# Editing an antibody Fv against a bacterial luciferase-like domain-containing protein

Target, a luciferase-like domain-containing protein: MFYYLTEDRRQAEELLVEVVSPTLGRSVELLRERLLIGTPAECAEKLTRLQAAGVQRVFLWPVEDETSQLVRFHEQVLPQLPS

Starting Fv, numbered sequentially along each chain: VH: EVQLVESGGGLVQPGGSLRLSCAASGFTVSSDYMSWVRQAPGKGLEWVSVIFKSGHTFYADSVKGRFTISRHNSKNTLYLQMNSLRAEDTAVYYCARDANEDNVWGQGTTVTVSS VL: DIVMTQSPSFLSASVGDRVTITCRASQGVNSYVAWYQQKPGKAPKLLIYAASKLGSGVPSRFSGSGSGTEFTLTISSLQPEDFATYYCQQYYNYQQITFGQGTKLEIK

The predicted pose of the binder on its target:
Amino acid sequence: MFYYLTEDRRQAEELLVEVVSPTLGRSVELLRERLLIGTPAECAEKLTRLQAAGVQRVFLWPVEDETSQLVRFHEQVLPQLPS
Amino acid sequence: EVQLVESGGGLVQPGGSLRLSCAASGFTVSSDYMSWVRQAPGKGLEWVSVIFKSGHTFYADSVKGRFTISRHNSKNTLYLQMNSLRAEDTAVYYCARDANEDNVWGQGTTVTVSS
Amino acid sequence: DIVMTQSPSFLSASVGDRVTITCRASQGVNSYVAWYQQKPGKAPKLLIYAASKLGSGVPSRFSGSGSGTEFTLTISSLQPEDFATYYCQQYYNYQQITFGQGTKLEIK
């Protein structure tokens, strides 16, 4: 599952339109709902819903800025997850 | 100082065309998201179109296929080409820069579509 | 399209009053809501972005709250210059930005 953490909605939408939608061959509407591209709180909420639905493991791939995005995920998303 | 100045409005017959211009100063139009928003007389705000930093464009369904947003980066100017105009396109047209807390709008230019 | 519905459509109040305007989205928009003020003959002015953050130069008597589908704009103590029309806007979907229908705030 692709992810990118940002507080800037314009950056999130630009990544969906310019990078992720062309790469996966899927509509932006579908990807906006299903991928972890947005704020840490949005991403934590989506992951919590997946866990409640019985998903046990998720493969995560940062869209860009791999090192900083891994650190942000660890610091800002993981603390918001149940467990 | 950041400033946006619209021009090119006027009276046009249904089926006609107009091109609106939005001259920008104090920033580069390609460095931000630029949009057109319109307001019919006595009505609320209606988003019309956006151009992304990358050059990608999106349109409201009511204008899709008839309007084209574009920019000329060396002139620092945003455009809205309006074709196949209808009476319901009558409005004040604003250009806007979306910059989070520093959102900026022009003064508007009036388009009237009437027989 | 994500429909933004404001209430009330009209509001009459006195200087010094506390005023609350509500905006409801037809589907979840997280916190991607802005509020604008527009005076007659003028362009709209940004008040609030990200549901609760003040725009540049906006007086602290303005505040915003909400997430998901329900949002509020509050003016803690009305001033004479606050009589205007107010619009909410969602920008969760930048391919189809939508505004509320507006709330006209009039002097009582």
């Amino acid at each position: 599952m692709f992810y990118y953490l940002t507080e800037d909605r314009r950056q999130a939408e630009e990544l969906l339109v310019e990078v992720v939608s062309p790469t996966l061959g899927r509509s932006v509407e579908l990807l906006r709902e299903r991928l972890l591209i947005g704020t840490p709180a949005e991403c934590a909420e989506k992951l919590t819903r997946l866990q409640a639905a019985g998903v046990q493991r998720v493969f995560l791939w940062p869209v860009e800025d791999e090192t900083s995005q891994l650190v942000r995920f660890h610091e800002q998303v993981l603390p918001q997850l149940p467990s | 100082e950041v400033q946006l100045v619209e021009s090119g409005g006027g009276l046009v017959q249904p089926g006609g065309s107009l091109r609106l211009s939005c001259a920008a100063s104090g920033f580069t139009v390609s460095s931000d998201y630029m949009s057109w928003v319109r307001q019919a007389p006595g009505k609320g705000l209606e988003w019309v179109s956006v151009i992304f930093k990358s050059g990608h464009t999106f349109y409201a369904d009511s204008v899709k296929g008839r309007f084209t947003i574009s920019r000329h980066n060396s002139k620092n100017t945003l455009y809205l080409q309006m074709n196949s105009l209808r009476a319901e396109d009558t409005a004040v047209y604003y250009c806007a820069r979306d910059a989070n807390e520093d959102n900026v709008w022009g003064q508007g230019t009036t388009v009237t579509v009437s027989s | 399209d994500i429909v933004m519905t404001q209430s009330p459509s009209f509001l009459s109040a006195s200087v010094g009053d506390r005023v609350t305007i509500t905006c409801r989205a037809s589907q979840g928009v997280n916190s991607y809501v802005a509020w604008y003020q527009q005076k007659p003959g003028k362009a709209p002015k940004l008040l609030i972005y990200a549901a609760s953050k003040l725009g540049s130069g906006v007086p602290s008597r303005f505040s915003g709250s909400g997430s998901g589908t329900e949002f509020t704009l509050t003016i803690s103590s009305l001033q004479p210059e606050d009589f205007a029309t107010y619009y909410c806007q969602q920008y969760y979907n930048y391919q189809q930005i939508t505004f509320g229908q507006g709330t006209k705030l009039e002097i009582k």

None of these antibodies was made or assayed, so all structures and binding effects are predictions.

## VH tyrosine 33 to alanine, VL tyrosine 32 to glutamate

VH Tyr33 hydrogen-bonded to target Glu14 and the Arg10 backbone, while VL Tyr32 lay against target Arg9 and hydrogen-bonded to Glu42. The predicted effect was negative, and the starting design remained the current lead. The variant could not be placed reliably. Losing both rings, or facing Glu42 with another acid, may explain why.

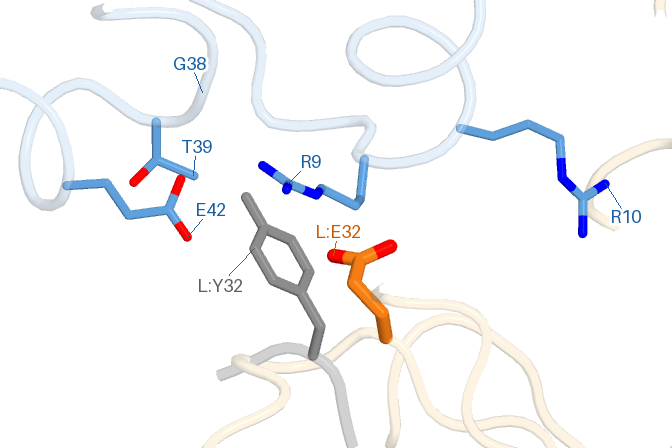
VL tyrosine 32 (gray) to glutamate (orange), with target Arg9 and Glu42 in blue. Dashes in these pictures mark polar contacts in a single prediction; the text goes by what most predictions agree on, which may be fewer bonds.

## VH alanine 99 to serine, VL tyrosine 94 to leucine

VH Ala99 grazed target Arg10, and VL Tyr94 rested against Arg10 and Glu13. This variant was a poorer predicted binder and was dropped. Its position on the target was uncertain, perhaps because leucine cannot supply tyrosine's broad, flat surface.

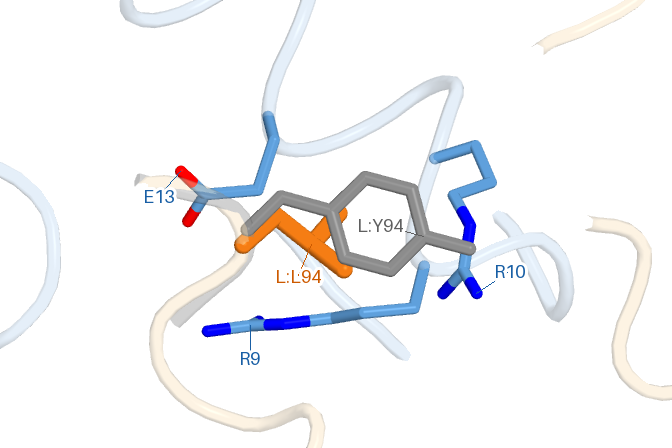
VL tyrosine 94 to leucine, with target Arg9, Arg10 and Glu13.

## VH asparagine 100 to aspartate, VL asparagine 30 to valine

VH Asn100 brushed target Asp8 and Arg10, while VL Asn30 hydrogen-bonded to target Glu42. The modelled interface improved, making this the current lead. VH Asp100 formed a salt bridge with Arg10, which plausibly outweighed repulsion from Asp8. VL Val30 touched Glu42 without a hydrogen bond.

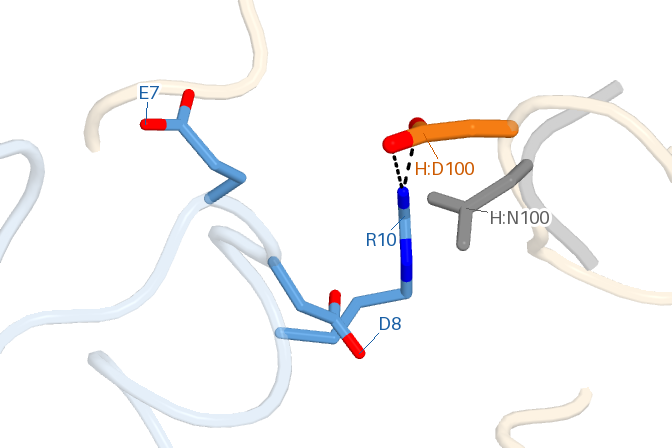
VH asparagine 100 to aspartate, with target Asp8 and Arg10.

## VH tyrosine 33 to phenylalanine, VL asparagine 93 to isoleucine

VH Tyr33 hydrogen-bonded to target Glu14, and VL Asn93 to target Arg32. Predicted binding was essentially unchanged, so the current lead stayed. Both replacements kept contact but lost those bonds. A new hydrogen bond from VL Gln95 to Arg32 may have compensated.

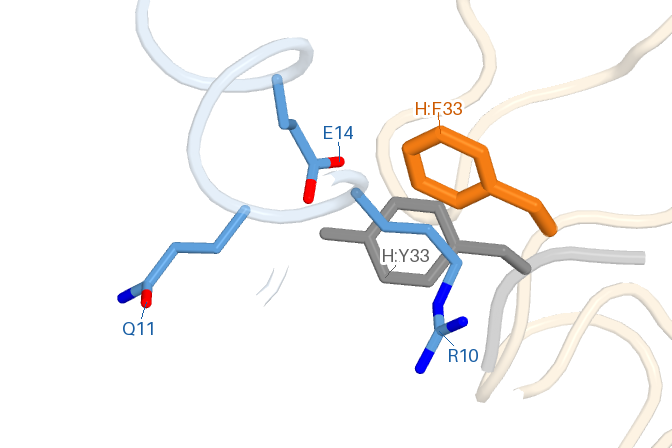
VH tyrosine 33 to phenylalanine, with target Arg10 and Glu14.

## VL tyrosine 32 to tryptophan, VL asparagine 93 to lysine

VL Tyr32 spanned target Arg9 and Glu42, while VL Asn93 hydrogen-bonded to target Arg32. The pair was computed to be favorable and joined the current lead. The larger VL Trp32 ring kept the hydrogen bond to Glu42 and also reached target Thr39. VL Lys93 formed a salt bridge with target Glu29. Either could have helped.

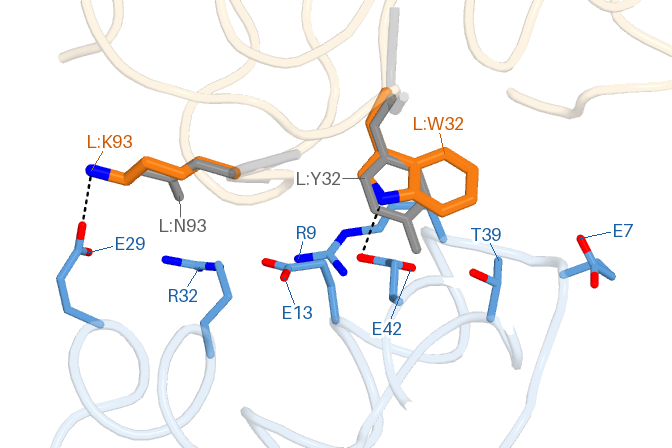
VL tyrosine 32 to tryptophan and asparagine 93 to lysine, with target Arg9, Glu29, Arg32, Thr39 and Glu42.

## VH serine 54 to tryptophan, VL tyrosine 91 to arginine

VH Ser54 hydrogen-bonded to target Glu14 and Glu18, and VL Tyr91 lay against target Arg9 and Arg10. The predicted effect was strongly negative, and neither edit was kept. No dependable complex emerged. An arginine facing two others probably met repulsion, and rigid tryptophan may have fitted poorly.

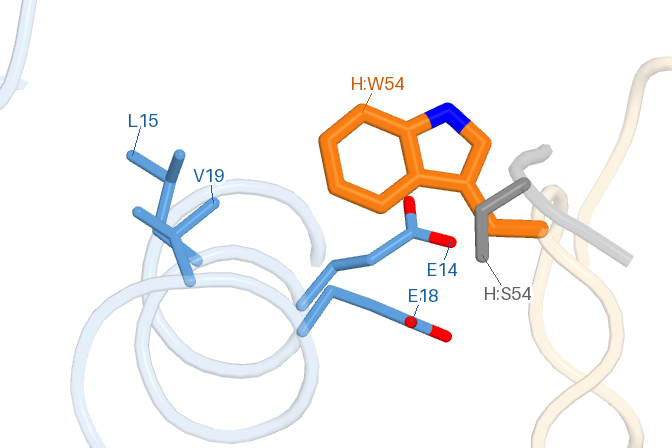
VH serine 54 to tryptophan, with target Glu14 and Glu18.

## VH tyrosine 33 to aspartate, VL valine 30 to tyrosine

VH Tyr33 contacted target Arg10 and Glu14, while VL Val30 touched target Glu42. The modelled interface deteriorated, leaving the current lead in place. VL Tyr30 reached target Glu45 and hydrogen-bonded to Arg49. However, VH Asp33 put negative charge beside Glu14, a likely penalty, and VH Ser54 lost its bonds to that glutamate.

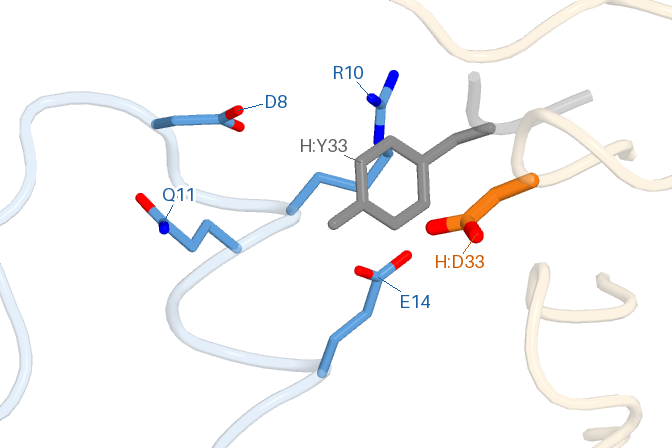
VH tyrosine 33 to aspartate, with target Arg10 and Glu14.

## VH phenylalanine 52 to isoleucine, VH aspartate 100 to tyrosine

VH Phe52 covered target Glu14 and Val17, and VH Asp100 paired with target Arg10. The variant was a much poorer predicted binder and was discarded. It had no reliable placement, possibly because it gave up both a ring against the helix and a salt bridge.

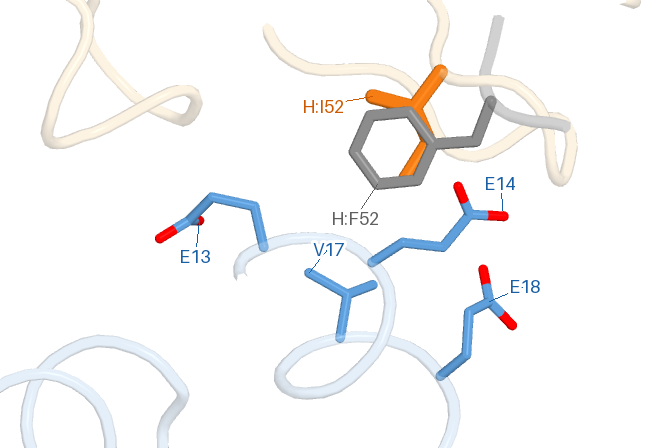
VH phenylalanine 52 to isoleucine, with target Glu14 and Val17.

## VH phenylalanine 58 to serine, VL isoleucine 97 to valine

VH Phe58 touched target Val17, whereas VL Ile97 had no lasting target contact. The predicted effect was positive, and the variant became the current lead. Neither new residue held a steady contact. VH Phe52 exchanged target Val17 for Glu13, but the contacts do not explain the gain.

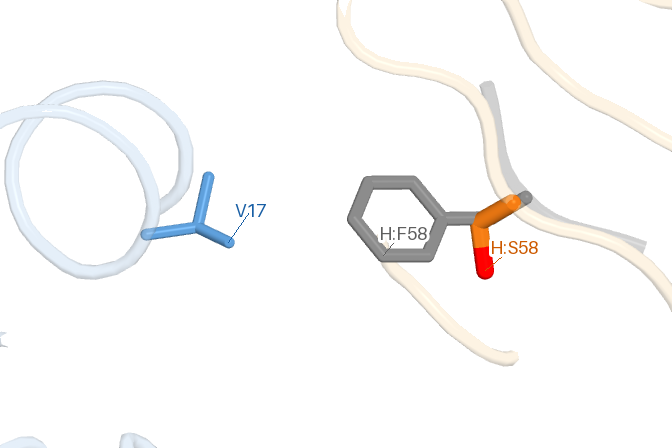
VH phenylalanine 58 to serine, with target Val17.

## VH tyrosine 33 to tryptophan, VH histidine 56 to tyrosine

VH Tyr33 contacted target Arg10 and Glu14, while VH His56 touched target Val17 and hydrogen-bonded to Glu18. These edits were computed to be unfavorable and were set aside. VH Trp33 preserved its contacts, but VH Tyr56 lost Glu18. Backbone bonds from VH Lys53 and Ser54 to Glu14 also vanished, suggesting that the larger rings disturbed the loop.

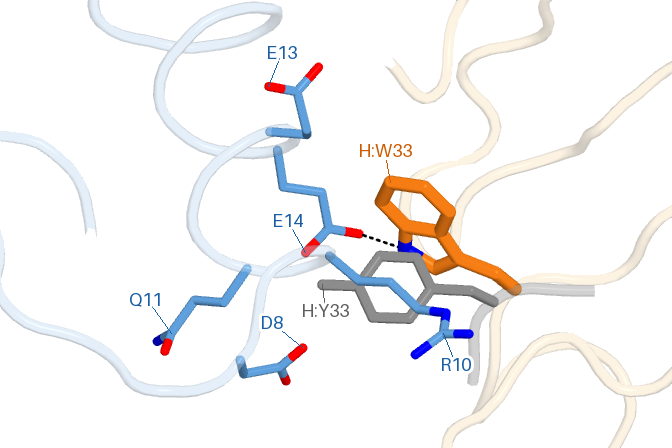
VH tyrosine 33 to tryptophan, with target Arg10 and Glu14.

## VH serine 54 to arginine, VL valine 30 to serine

VH Ser54 hydrogen-bonded to target Glu14 and touched Glu18, while VL Val30 rested against target Glu42. This was a better predicted binder and took over as the current lead. VH Arg54 kept the backbone bond to Glu14 and reached target Glu64 for a salt bridge, as suits a long cation among acids. VL Ser30 restored a hydrogen bond to Glu42. Both plausibly contributed.

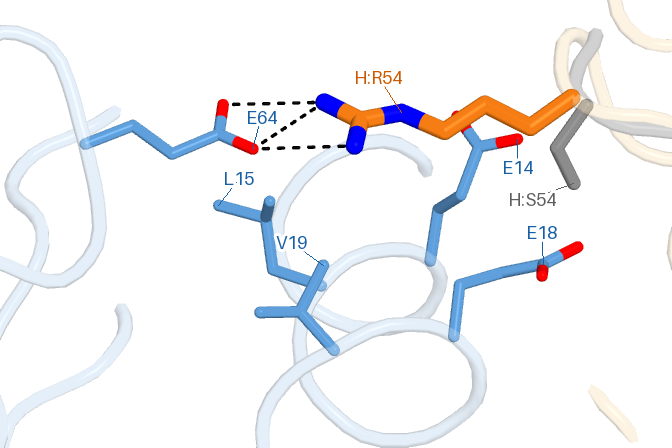
VH serine 54 to arginine, with target Glu14, Glu18 and Glu64.

## VH arginine 54 to serine, VL tryptophan 32 to tyrosine

VH Arg54 paired with target Glu64, and VL Trp32 contacted target Arg9, Thr39 and Glu42. Reverting both was computed to be unfavorable, so the current lead stood. The Glu64 bridge and Thr39 contact disappeared, suggesting that the extra reach of at least one residue mattered.

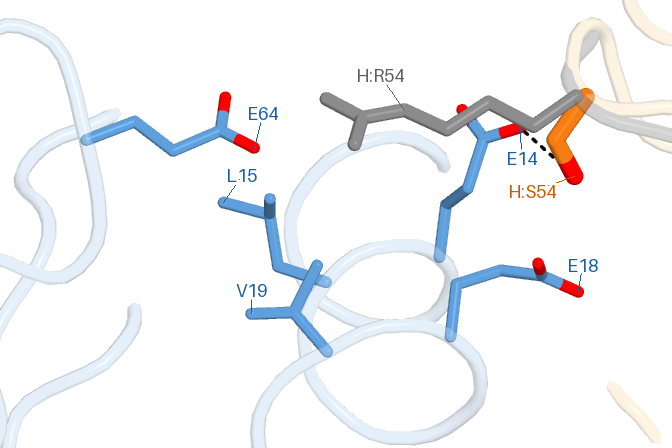
VH arginine 54 to serine, with target Glu14, Glu18 and Glu64.

## VH phenylalanine 52 to lysine, VL tyrosine 91 to serine

VH Phe52 lay across target Glu13, Glu14 and Val17, and VL Tyr91 against target Arg9 and Arg10. The modelled interface deteriorated sharply, and both edits were dropped. The binding position became uncertain. Despite the nearby acids, lysine's charge apparently could not make up for removing two rings.

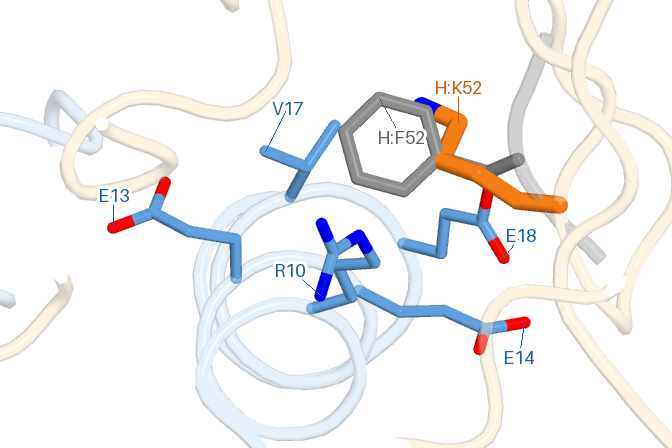
VH phenylalanine 52 to lysine, with target Glu13, Glu14 and Val17.

## VH tyrosine 33 to phenylalanine, VL lysine 93 to tyrosine

VH Tyr33 hydrogen-bonded to target Glu14. VL Lys93, no longer bridging to target Glu29, lay against the like-charged Arg32. The predicted effect was negative, and the current lead was retained. VH Phe33 lost the hydrogen bond, while VL Tyr93 still touched Arg32. Phenylalanine had been tolerated earlier, which casts suspicion on VL Tyr93, though the surrounding sequence differed.

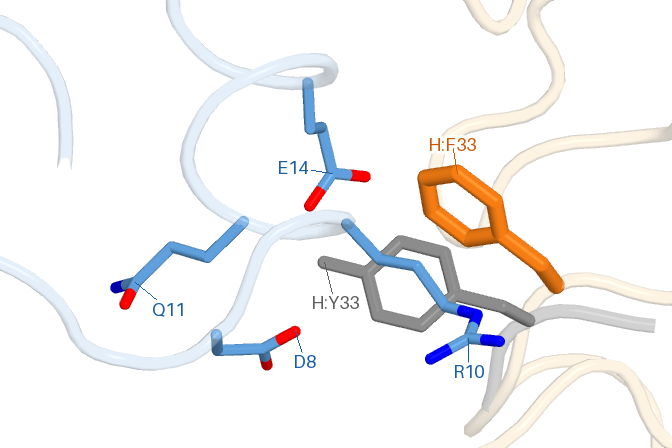
VH tyrosine 33 to phenylalanine, with target Arg10 and Glu14.

## VH histidine 56 to phenylalanine, VL serine 30 to phenylalanine

VH His56 contacted target Val17 and Glu18, and VL Ser30 hydrogen-bonded to target Glu42. The pair was computed to be highly unfavorable and was rejected. VH Phe56 kept the same contacts, whereas VL Phe30 only skimmed Glu42. The lost bond alone seems insufficient, since valine also lacked it, so bulk may have mattered.

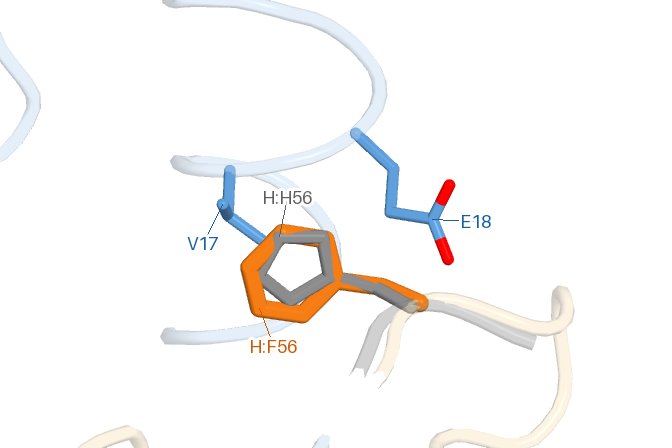
VH histidine 56 to phenylalanine, with target Val17 and Glu18.

## The final design and what the target wants

The best design carried VH Arg54, Ser58 and Asp100 with VL Ser30, Trp32, Lys93 and Val97. It was a far better predicted binder than the start, with a moderately confident interface.

Final Fv: VH: EVQLVESGGGLVQPGGSLRLSCAASGFTVSSDYMSWVRQAPGKGLEWVSVIFKRGHTSYADSVKGRFTISRHNSKNTLYLQMNSLRAEDTAVYYCARDADEDNVWGQGTTVTVSS VL: DIVMTQSPSFLSASVGDRVTITCRASQGVSSWVAWYQQKPGKAPKLLIYAASKLGSGVPSRFSGSGSGTEFTLTISSLQPEDFATYYCQQYYKYQQVTFGQGTKLEIK

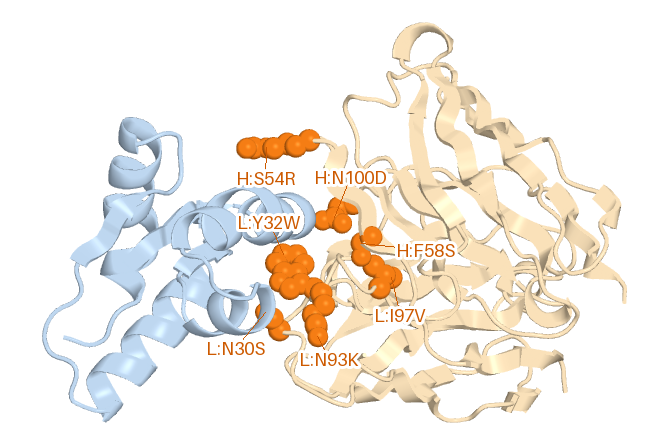
The final complex, with the target pale blue, the Fv pale orange and side chains that differ from the start as orange spheres.

Because edits came in pairs, individual preferences remain inferences. The predictions favor aromatic rings against the target's long charged side chains: VH Tyr33 at Arg10 and Glu14, VH Phe52 at Glu13, Glu14 and Val17, VL Tyr91 and Tyr94 around Arg10, and VL Trp32 at Arg9, Thr39 and Glu42.

Around these rings, they favor an acid at VH 100 for target Arg10, a long cation at VH 54 for Glu64, histidine at VH 56 beside Glu18, and a small residue at VL 30 near Glu42. Lysine at VL 93 is less certain, and VH 58 needed no ring.

They disfavor non-aromatic replacements for the central rings, acids facing target Glu14 or Glu42, a cation at VL 91, and bulky rings at VL 30 or VH 54.